# Designing a minibinder for an Enterococcaceae polyketide cyclase

Target, a polyketide cyclase from Enterococcaceae: MKRVSKIEWEMGSNIKKVWETVTNLDDCDWRSDLSKIEKINEQKFIEHFKSGGQTTFVITDKEFCKKYCFDMENKFFIGTWTGIFIKLDTQKTKLIFSEELNIKNPFIWALSFLVMNLKRIQKEYMQDLERKLSHD

Starting minibinder, 82 residues: QKISPKQKRLLAVMLIFVAKFKDLRKELFPDEDEEEVEEEEEEVEEAEEKLEKAADSGNPDDLEEAVRVFQKVFGKILGRVR

The two are predicted to dock like this:
Amino acid sequence: MKRVSKIEWEMGSNIKKVWETVTNLDDCDWRSDLSKIEKINEQKFIEHFKSGGQTTFVITDKEFCKKYCFDMENKFFIGTWTGIFIKLDTQKTKLIFSEELNIKNPFIWALSFLVMNLKRIQKEYMQDLERKLSHD
Amino acid sequence: QKISPKQKRLLAVMLIFVAKFKDLRKELFPDEDEEEVEEEEEEVEEAEEKLEKAADSGNPDDLEEAVRVFQKVFGKILGRVR
């Protein structure tokens, strides 16, 4: 059973800087929701959340300054995340981030609407990124 | 002041989710150790108590606290996405 969410954001920063920040697995301090990132190998990493729990990510596409994709998985869901990067100007980048969750259990799928606000999570991510880039 | 009929239905729905989670928990987490199970059960019981208090009192402040605790407890259990 699916959940889908998409956000578009215009970042006032150079596309290479945006790309490097989003794809840097060694620096997650700008993420307000993470306690750490655990690298397993070149394509696989685990995000550990401050709220508790973790999600495993496998990179499926990484096209420099164009497209960044991964599969997501935890005990209750599998999903895909797609990030599109578009240069608007030397100091302007458009971001189109989307995700699709496939939740195996119908009870968990229903519960997720009460406790997991996908749009708010996407907005918090973009606000954290914007804050990080404005201080660089 | 009192919570609305729609808010009472939300409380009833959330209590149904708590009851169902308790029933399904062993199927969802068959291999958890006893400390993890006990900690989660305590948190779920707290959420249930807050929901029941709000249903009994009809107080909007109790509703707000019950919803906050429910989302905190079950949000932790379900995890997050990027």

The site has two parts. Binder helices 1 and 3 lie against a hydrophobic target helix bearing Phe107, Ile108, Leu111, Leu114 and Val115. The binder's tail, positions 80 to 82, reaches into a pocket of aromatic and aliphatic target residues that also offers the acidic Asp33 and Glu47.

All structures and binding effects here are computed predictions, not experimental findings. Each variant is built on the running best and compared with it. Mutations are always in the binder, and the residues they contact belong to the target.

## The helical face and the tail

F21L+V81L changes Phe21, which rests on target Phe107, and Val81, which sits among target Phe77, Leu101, Met116 and Ile121. Predicted binding is greatly reduced. The pose shifts, Leu21 only grazes Phe107, and Leu81 moves to target Lys75 and Phe76. The pocket may not accommodate leucine, though the lost aromatic ring could also matter.

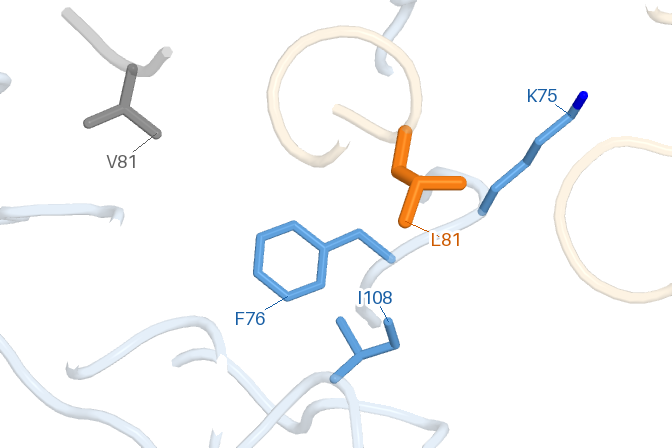
V81L near target Lys75, Phe76 and Ile108, with the old binder laid onto the new pose, the old side chain gray, the new one orange and target residues blue. Only one of the repeated predictions is pictured each time, with dashes for its possible hydrogen bonds; the text counts only contacts that most of the models share.

In L78I+R80K, the original Leu78 contacts target Ile108, Leu111 and Ser112 and makes a backbone hydrogen bond to Asn74. Arg80 lies against target Phe49 and Ile121, forms salt bridges with Asp33 and Glu124, and bonds through the backbone to Thr55. The pair is predicted to be tolerated but is not adopted. Ile78 loses the Asn74 bond while reaching Val115 and Met116. Lys80 keeps Phe49 and Thr55 without either salt bridge, suggesting that those bridges are dispensable.

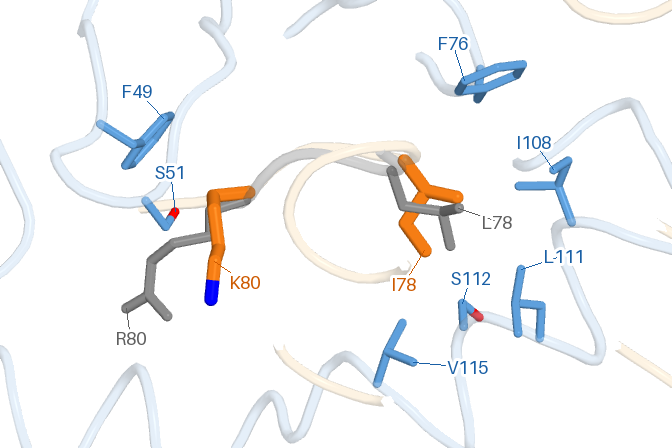
L78I+R80K with target Phe49, Ile108, Ser112 and Val115.

L24F+F29S+Q71W replaces Leu24 on target Phe107, Phe29 on target Phe76, and Gln71, which hydrogen-bonds to the backbone of target Leu114. This variant ranks worse. Phe24 moves to Phe76, Asn105 and Ile108, Ser29 has no lasting partner, and Trp71 keeps the bond while adding Val115. Binder Phe17 and Phe21 both leave Phe107, a plausible cost.

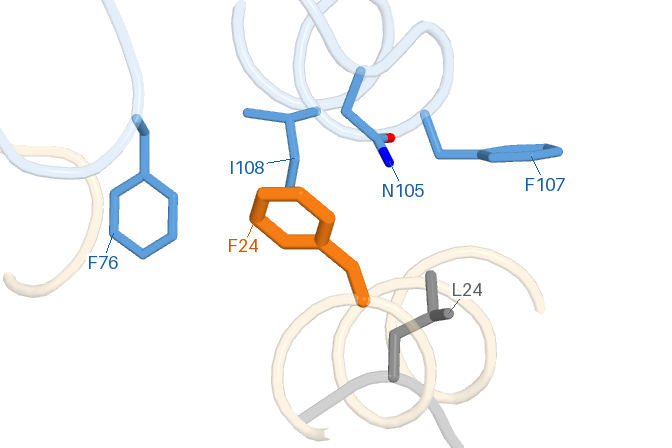
L24F with target Phe76, Asn105, Phe107 and Ile108.

L28F+R82K alters Leu28, on target Ile108, and the terminal Arg82. That arginine forms a salt bridge with target Glu47, bonds to the Val22 backbone, and lies among Phe57, Phe70, Trp81 and Tyr125, near the like-charged Arg31. The result is a large predicted loss, with no reliable model of the complex. Lysine lacks the flat guanidinium group that suits aromatic surroundings, but crowding by Phe28 is also possible.

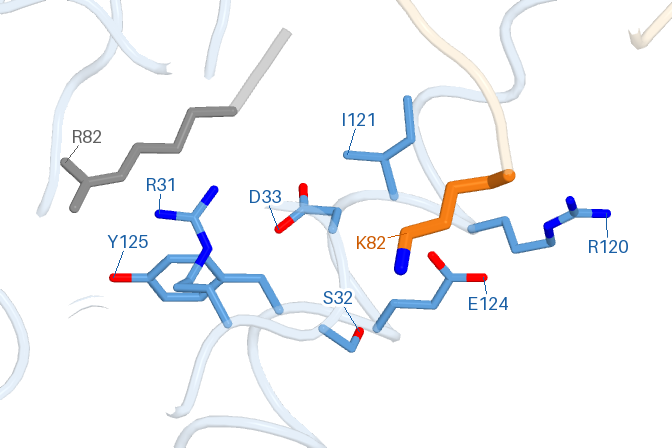
R82K, laid onto the earlier pose, near target Arg31, Asp33, Ile121 and Tyr125.

L78Y acts alone on the leucine that meets target Ile108, Leu111 and Ser112. It is predicted to be severely damaging, and the binder cannot be placed with confidence. Since isoleucine is accepted here, the space probably suits an aliphatic side chain and cannot hold a phenol ring.

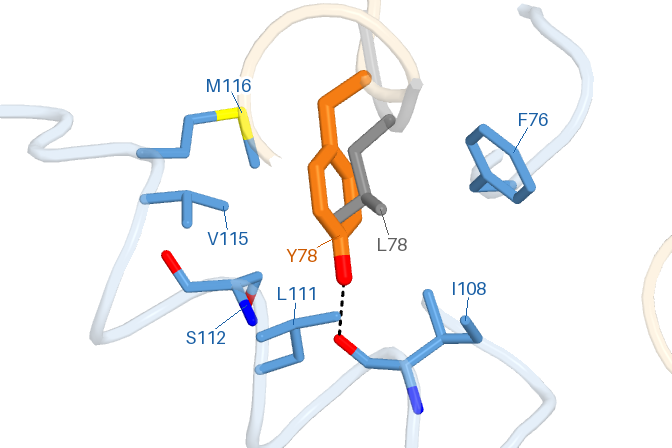
L78Y with target Phe76, Ile108, Leu111 and Ser112.

## The rim, the pocket and the helices

K76Y replaces a lysine that just brushes target Ser51 and Gly52. The mutation is computed to be unfavorable. Tyr76 settles against both residues, and binder Ile77 gains target Phe76, so the contacts do not explain the loss. More contact need not mean a better design.

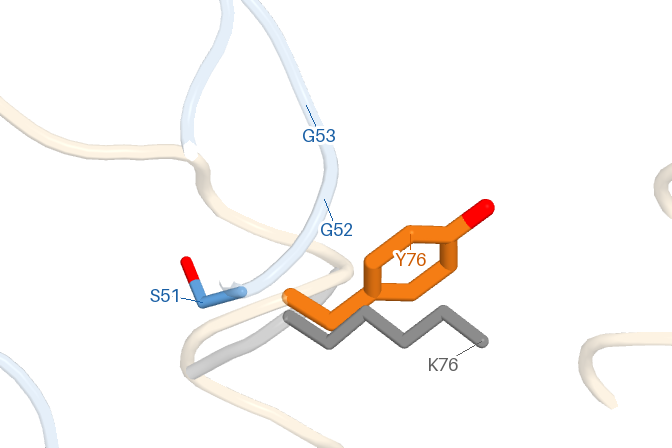
K76Y with target Ser51, Gly52 and Gly53.

R80V+V81W+R82W rewrites the tail, where the arginines pair with target Asp33, Glu124 and Glu47 and the valine meets Phe77 and Leu101. Predicted binding is reduced. Val80 hardly reaches the target, Trp81 contacts Phe49 and Phe77, and Trp82 lies on Leu101 and Ile121, away from the arginine's aromatic partners. Hydrophobic bulk apparently cannot replace the original fit.

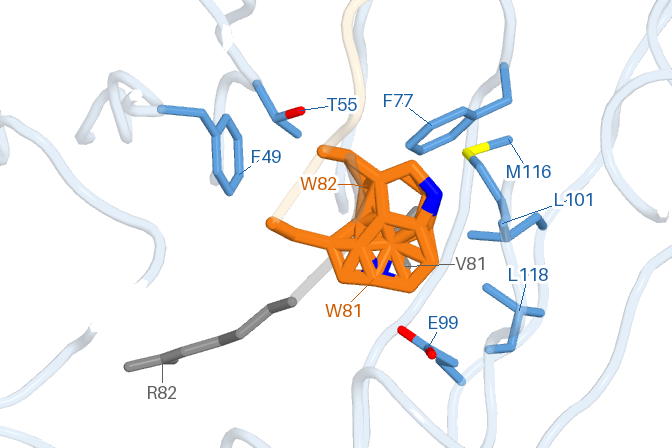
V81W+R82W with target Phe49, Phe77, Leu101 and Met116.

F21V+F70L shrinks binder Phe21, on target Phe107, and binder Phe70, on target Leu111, Leu114 and Val115. It ranks far worse, and no dependable pose emerges. Removing both rings probably leaves the target helix poorly covered, though their shares cannot be separated.

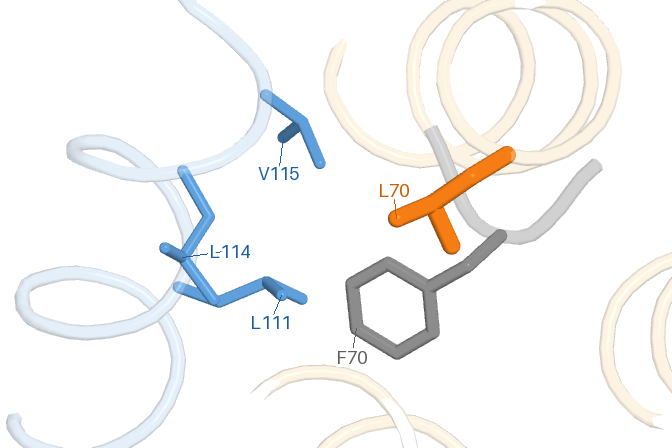
F70L with target Leu111, Leu114 and Val115.

I3M+I16R+R80K changes two isoleucines without persistent target contacts, along with the arginine that pairs with target Asp33 and Glu124. A predicted loss follows. Met3 and Arg16 also lack partners, while Lys80 only skims target Gly52, Gly53 and Gln54. Lysine at 80 is tolerated in the earlier pair, so the other mutations are suspect, perhaps because Arg16 disturbs the binder's own packing.

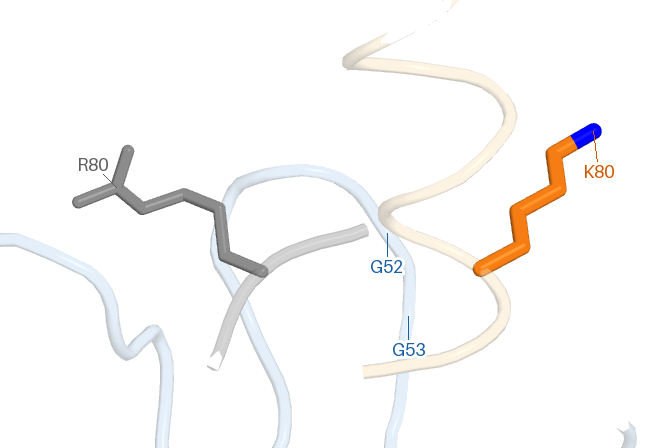
R80K near target Gly52 and Gly53, with the old binder laid onto the new pose.

## Position 81 and the helical contacts

K8R+V81P replaces Lys8, which has no regular target partner, and the valine among target Phe77, Leu101, Met116 and Ile121. The pair is predicted to be advantageous and becomes the running best. Pro81 keeps those neighbors and adds Met72, Glu99 and Leu118, although Arg82 loses its bond to Val22. Arg8 stays clear of the target. Proline is thus the likelier contributor, with a compact ring that may both fill the pocket and stiffen the tail.

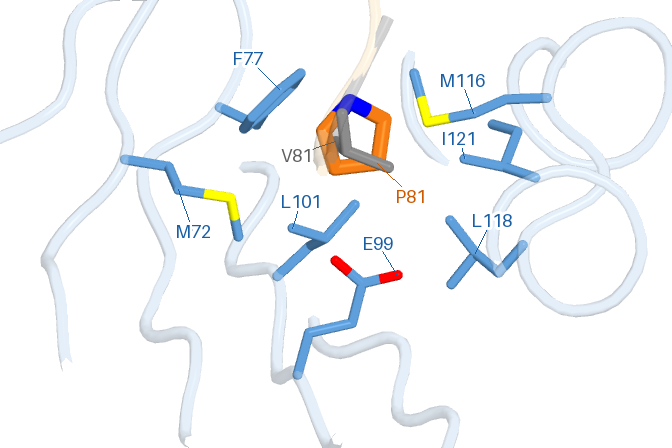
V81P with target Met72, Phe77, Leu101, Met116 and Ile121.

F17L+P81G changes that proline and Phe17, which spans target Phe107, Ala110, Leu111 and Leu114. The combination is computed to be strongly unfavorable. Leu17 retains only Phe107 and Leu111, while Gly81 leaves the pocket to graze target Asn74, Lys75 and Phe76. Both remove nonpolar surface, and glycine probably loosens the tail as well.

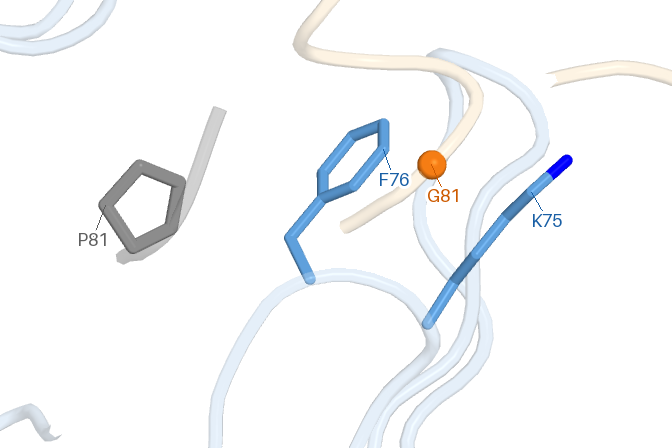
P81G near target Lys75 and Phe76, with the old binder laid onto the new pose.

L24I+R80M+R82D alters Leu24 on target Phe107, Arg80 beside target Asp33 and Glu124, and Arg82 beside target Glu47. The variant ranks worse. Ile24 stays on Phe107, Met80 only brushes Phe49 and Ile121, and Asp82 makes no lasting contact. Reversing the charge near Glu47 is a likely cause, but it is not isolated here.

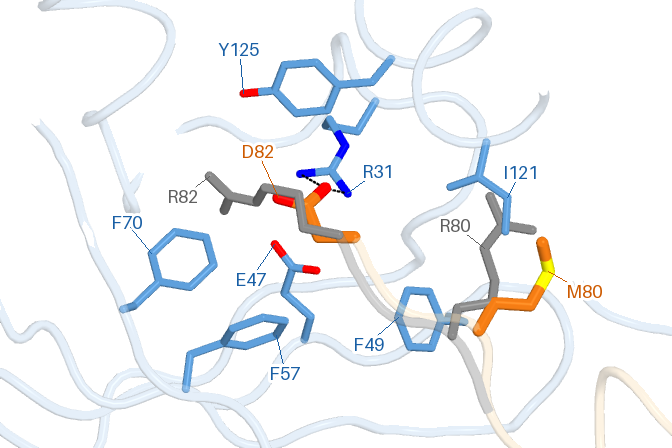
R80M+R82D with target Arg31, Glu47, Phe49, Phe57 and Tyr125.

M14F+I77E replaces Met14, in marginal contact with target Leu114, and Ile77, which now rests on target Phe76. Predicted binding is sharply reduced. Phe14 engages Leu114, but Glu77 nearly loses Phe76, and Arg82 loses target Phe57. A carboxylate is a poor partner for an aromatic face and may also unsettle the approach to the tail.

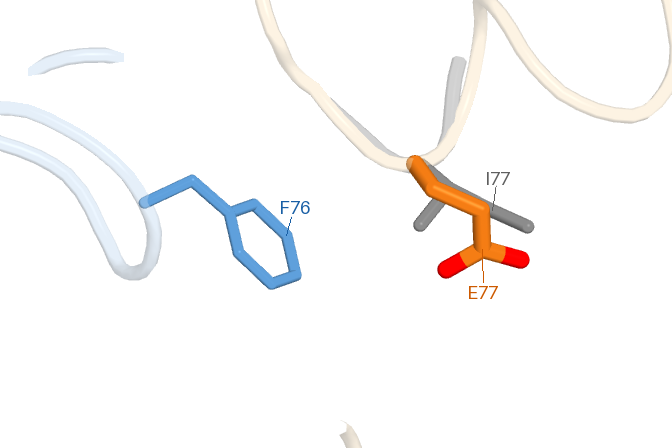
I77E with target Phe76.

## The loop after helix 1 and the terminal residues

F29Q changes a loop phenylalanine that lies against target Lys75 and Phe76 in the running best. It gives a predicted gain and is carried forward. Gln29 still meets Phe76, and binder Leu78 now does too. A polar side chain may suit this edge, although the contacts explain the gain only weakly.

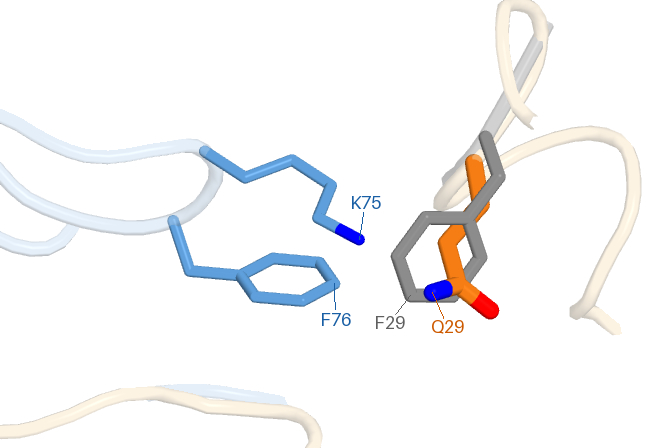
F29Q with target Lys75 and Phe76.

M14Y+Q71A+P81A replaces Met14 near target Leu114, Gln71 with its bond to that residue's backbone, and Pro81 in the pocket. This is predicted to be damaging. Tyr14 leans on Leu114, but Ala71 cannot make the bond, and Ala81 keeps only target Leu101. Either loss could outweigh the added ring.

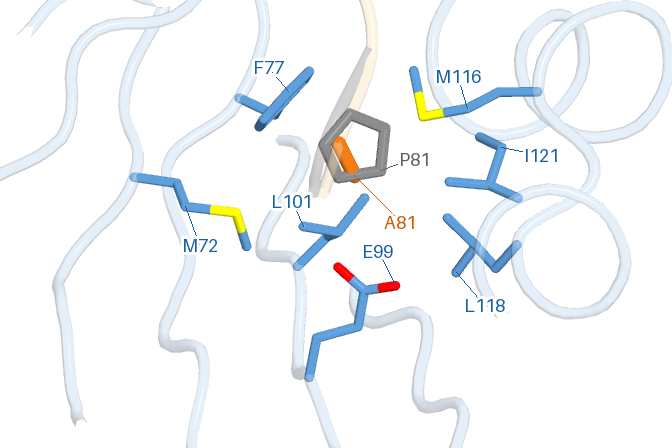
P81A with target Met72, Phe77, Leu101, Met116 and Ile121.

R82D, on its own, replaces the arginine held by target Glu47, Phe57, Phe70, Trp81 and Tyr125. The predicted loss is large. Asp82 finds no stable partner, and binder Arg80 loses target Asp33 and Ile121. Short and negative, aspartate presumably can neither reach the aromatic residues nor sit comfortably near Glu47, which points to Arg82 as an anchor for the tail.

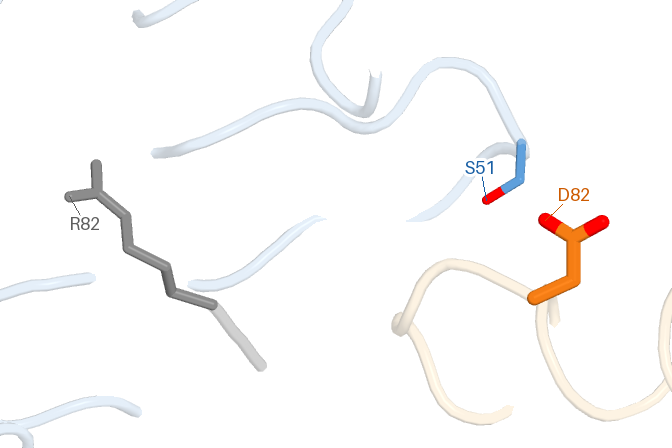
R82D near target Ser51, with the old binder laid onto the new pose.

F70D+I77F+R82P changes binder Phe70 on target Leu111, Leu114 and Val115, Ile77 on target Phe76, and Arg82 at target Glu47. It ranks far worse, leaving the binding geometry uncertain. Putting a charge against the hydrophobic helix and removing the terminal salt bridge are both plausible causes. Nothing can be concluded about binder Phe77.

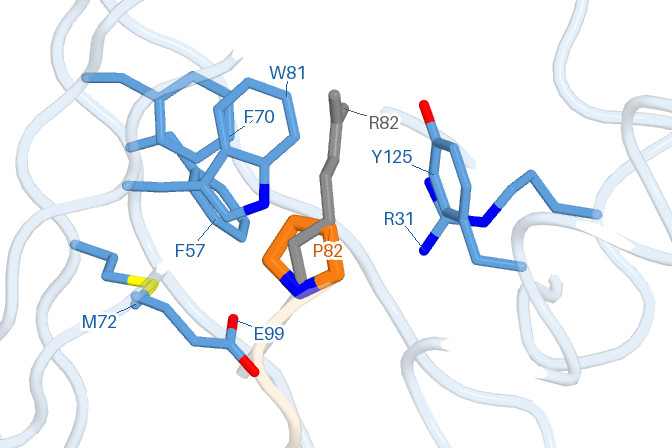
R82P with target Arg31, Phe57, Phe70, Trp81 and Tyr125.

R80K, now alone, swaps the arginine that bridges to target Asp33 and Glu124. Predicted binding is essentially unchanged, and the running best keeps arginine. Lys80 preserves the Asp33 salt bridge, the contacts with Phe49 and Ile121, and the backbone bond to Thr55. The guanidinium group and the Glu124 bridge therefore seem unnecessary.

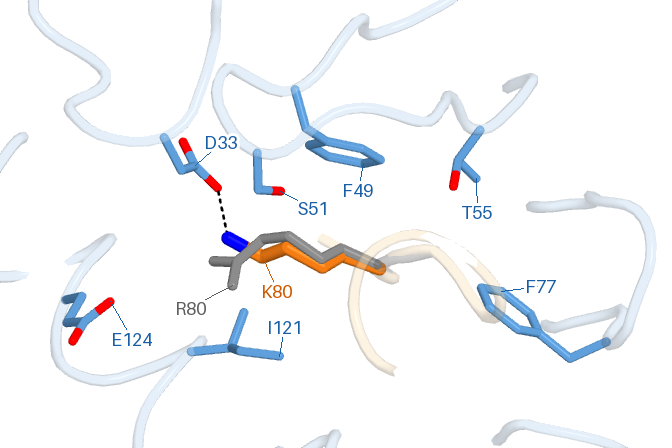
R80K with target Asp33, Phe49, Thr55, Ile121 and Glu124.

E32I+G75A+R80M replaces Glu32, paired with target Lys75, Gly75, which grazes target Val115, and Arg80, paired with target Asp33 and Glu124. Predicted binding is improved, making this the running best. Ile32 has no steady partner, but binder Glu36 takes over the bridge to Lys75. Ala75 lightly touches Ser51 and Val115 and may stabilize helix 3. Met80 lies on Phe49, Met116 and Ile121 and keeps the Thr55 bond, suggesting that nonpolar packing can replace charge here. No single mutation can be credited.

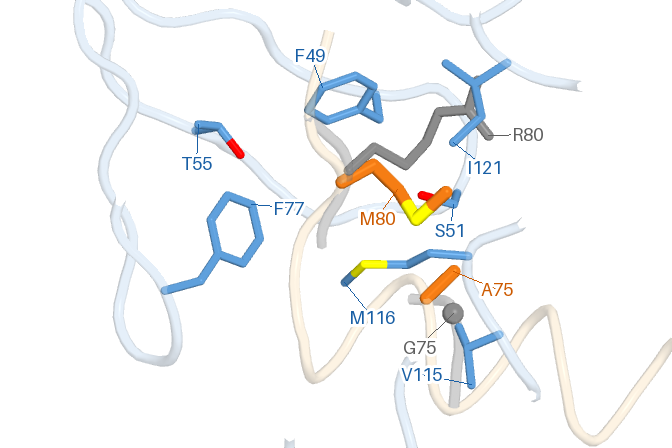
G75A+R80M with target Phe49, Ser51, Thr55, Val115, Met116 and Ile121.

## What the target wants from a binder

The best design overall carries K8R+F29Q+E32I+G75A+R80M+V81P. It ranks far better than the start, and its interface is modelled with confidence.

Final sequence: QKISPKQRRLLAVMLIFVAKFKDLRKELQPDIDEEEVEEEEEEVEEAEEKLEKAADSGNPDDLEEAVRVFQKVFAKILGMPR

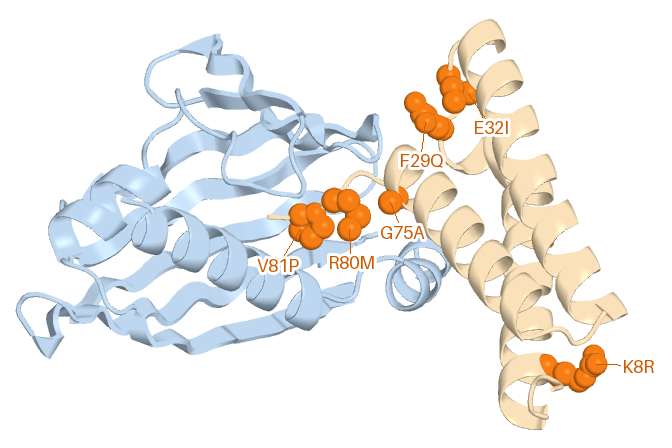
The whole final complex, with the target pale blue, the binder pale orange and side chains that differ from the start as orange spheres.

In the tail, the predictions favor arginine at 82, pairing with target Glu47 amid aromatic side chains. They favor proline at 81, where variants with glycine, alanine, leucine or tryptophan all rank worse, though always alongside other mutations. Position 80 appears to accept a long, flexible side chain, charged or neutral, that lies along target Phe49.

Against the target helix, the predictions favor keeping binder Phe17, Phe21, Phe70 and Phe74, the leucines at 24 and 28, and the hydrogen bond from Gln71, although none is tested alone. Position 78 suits leucine or isoleucine. In the loop, glutamine is preferred to phenylalanine at 29, and binder Glu36 supplies a partner for target Lys75.

The clearest things to avoid are aspartate at 82 and tyrosine at 76 or 78, each predicted to be damaging by itself. Combined mutations also argue against shrinking the helical phenylalanines or placing acidic residues at binder positions 70 and 77.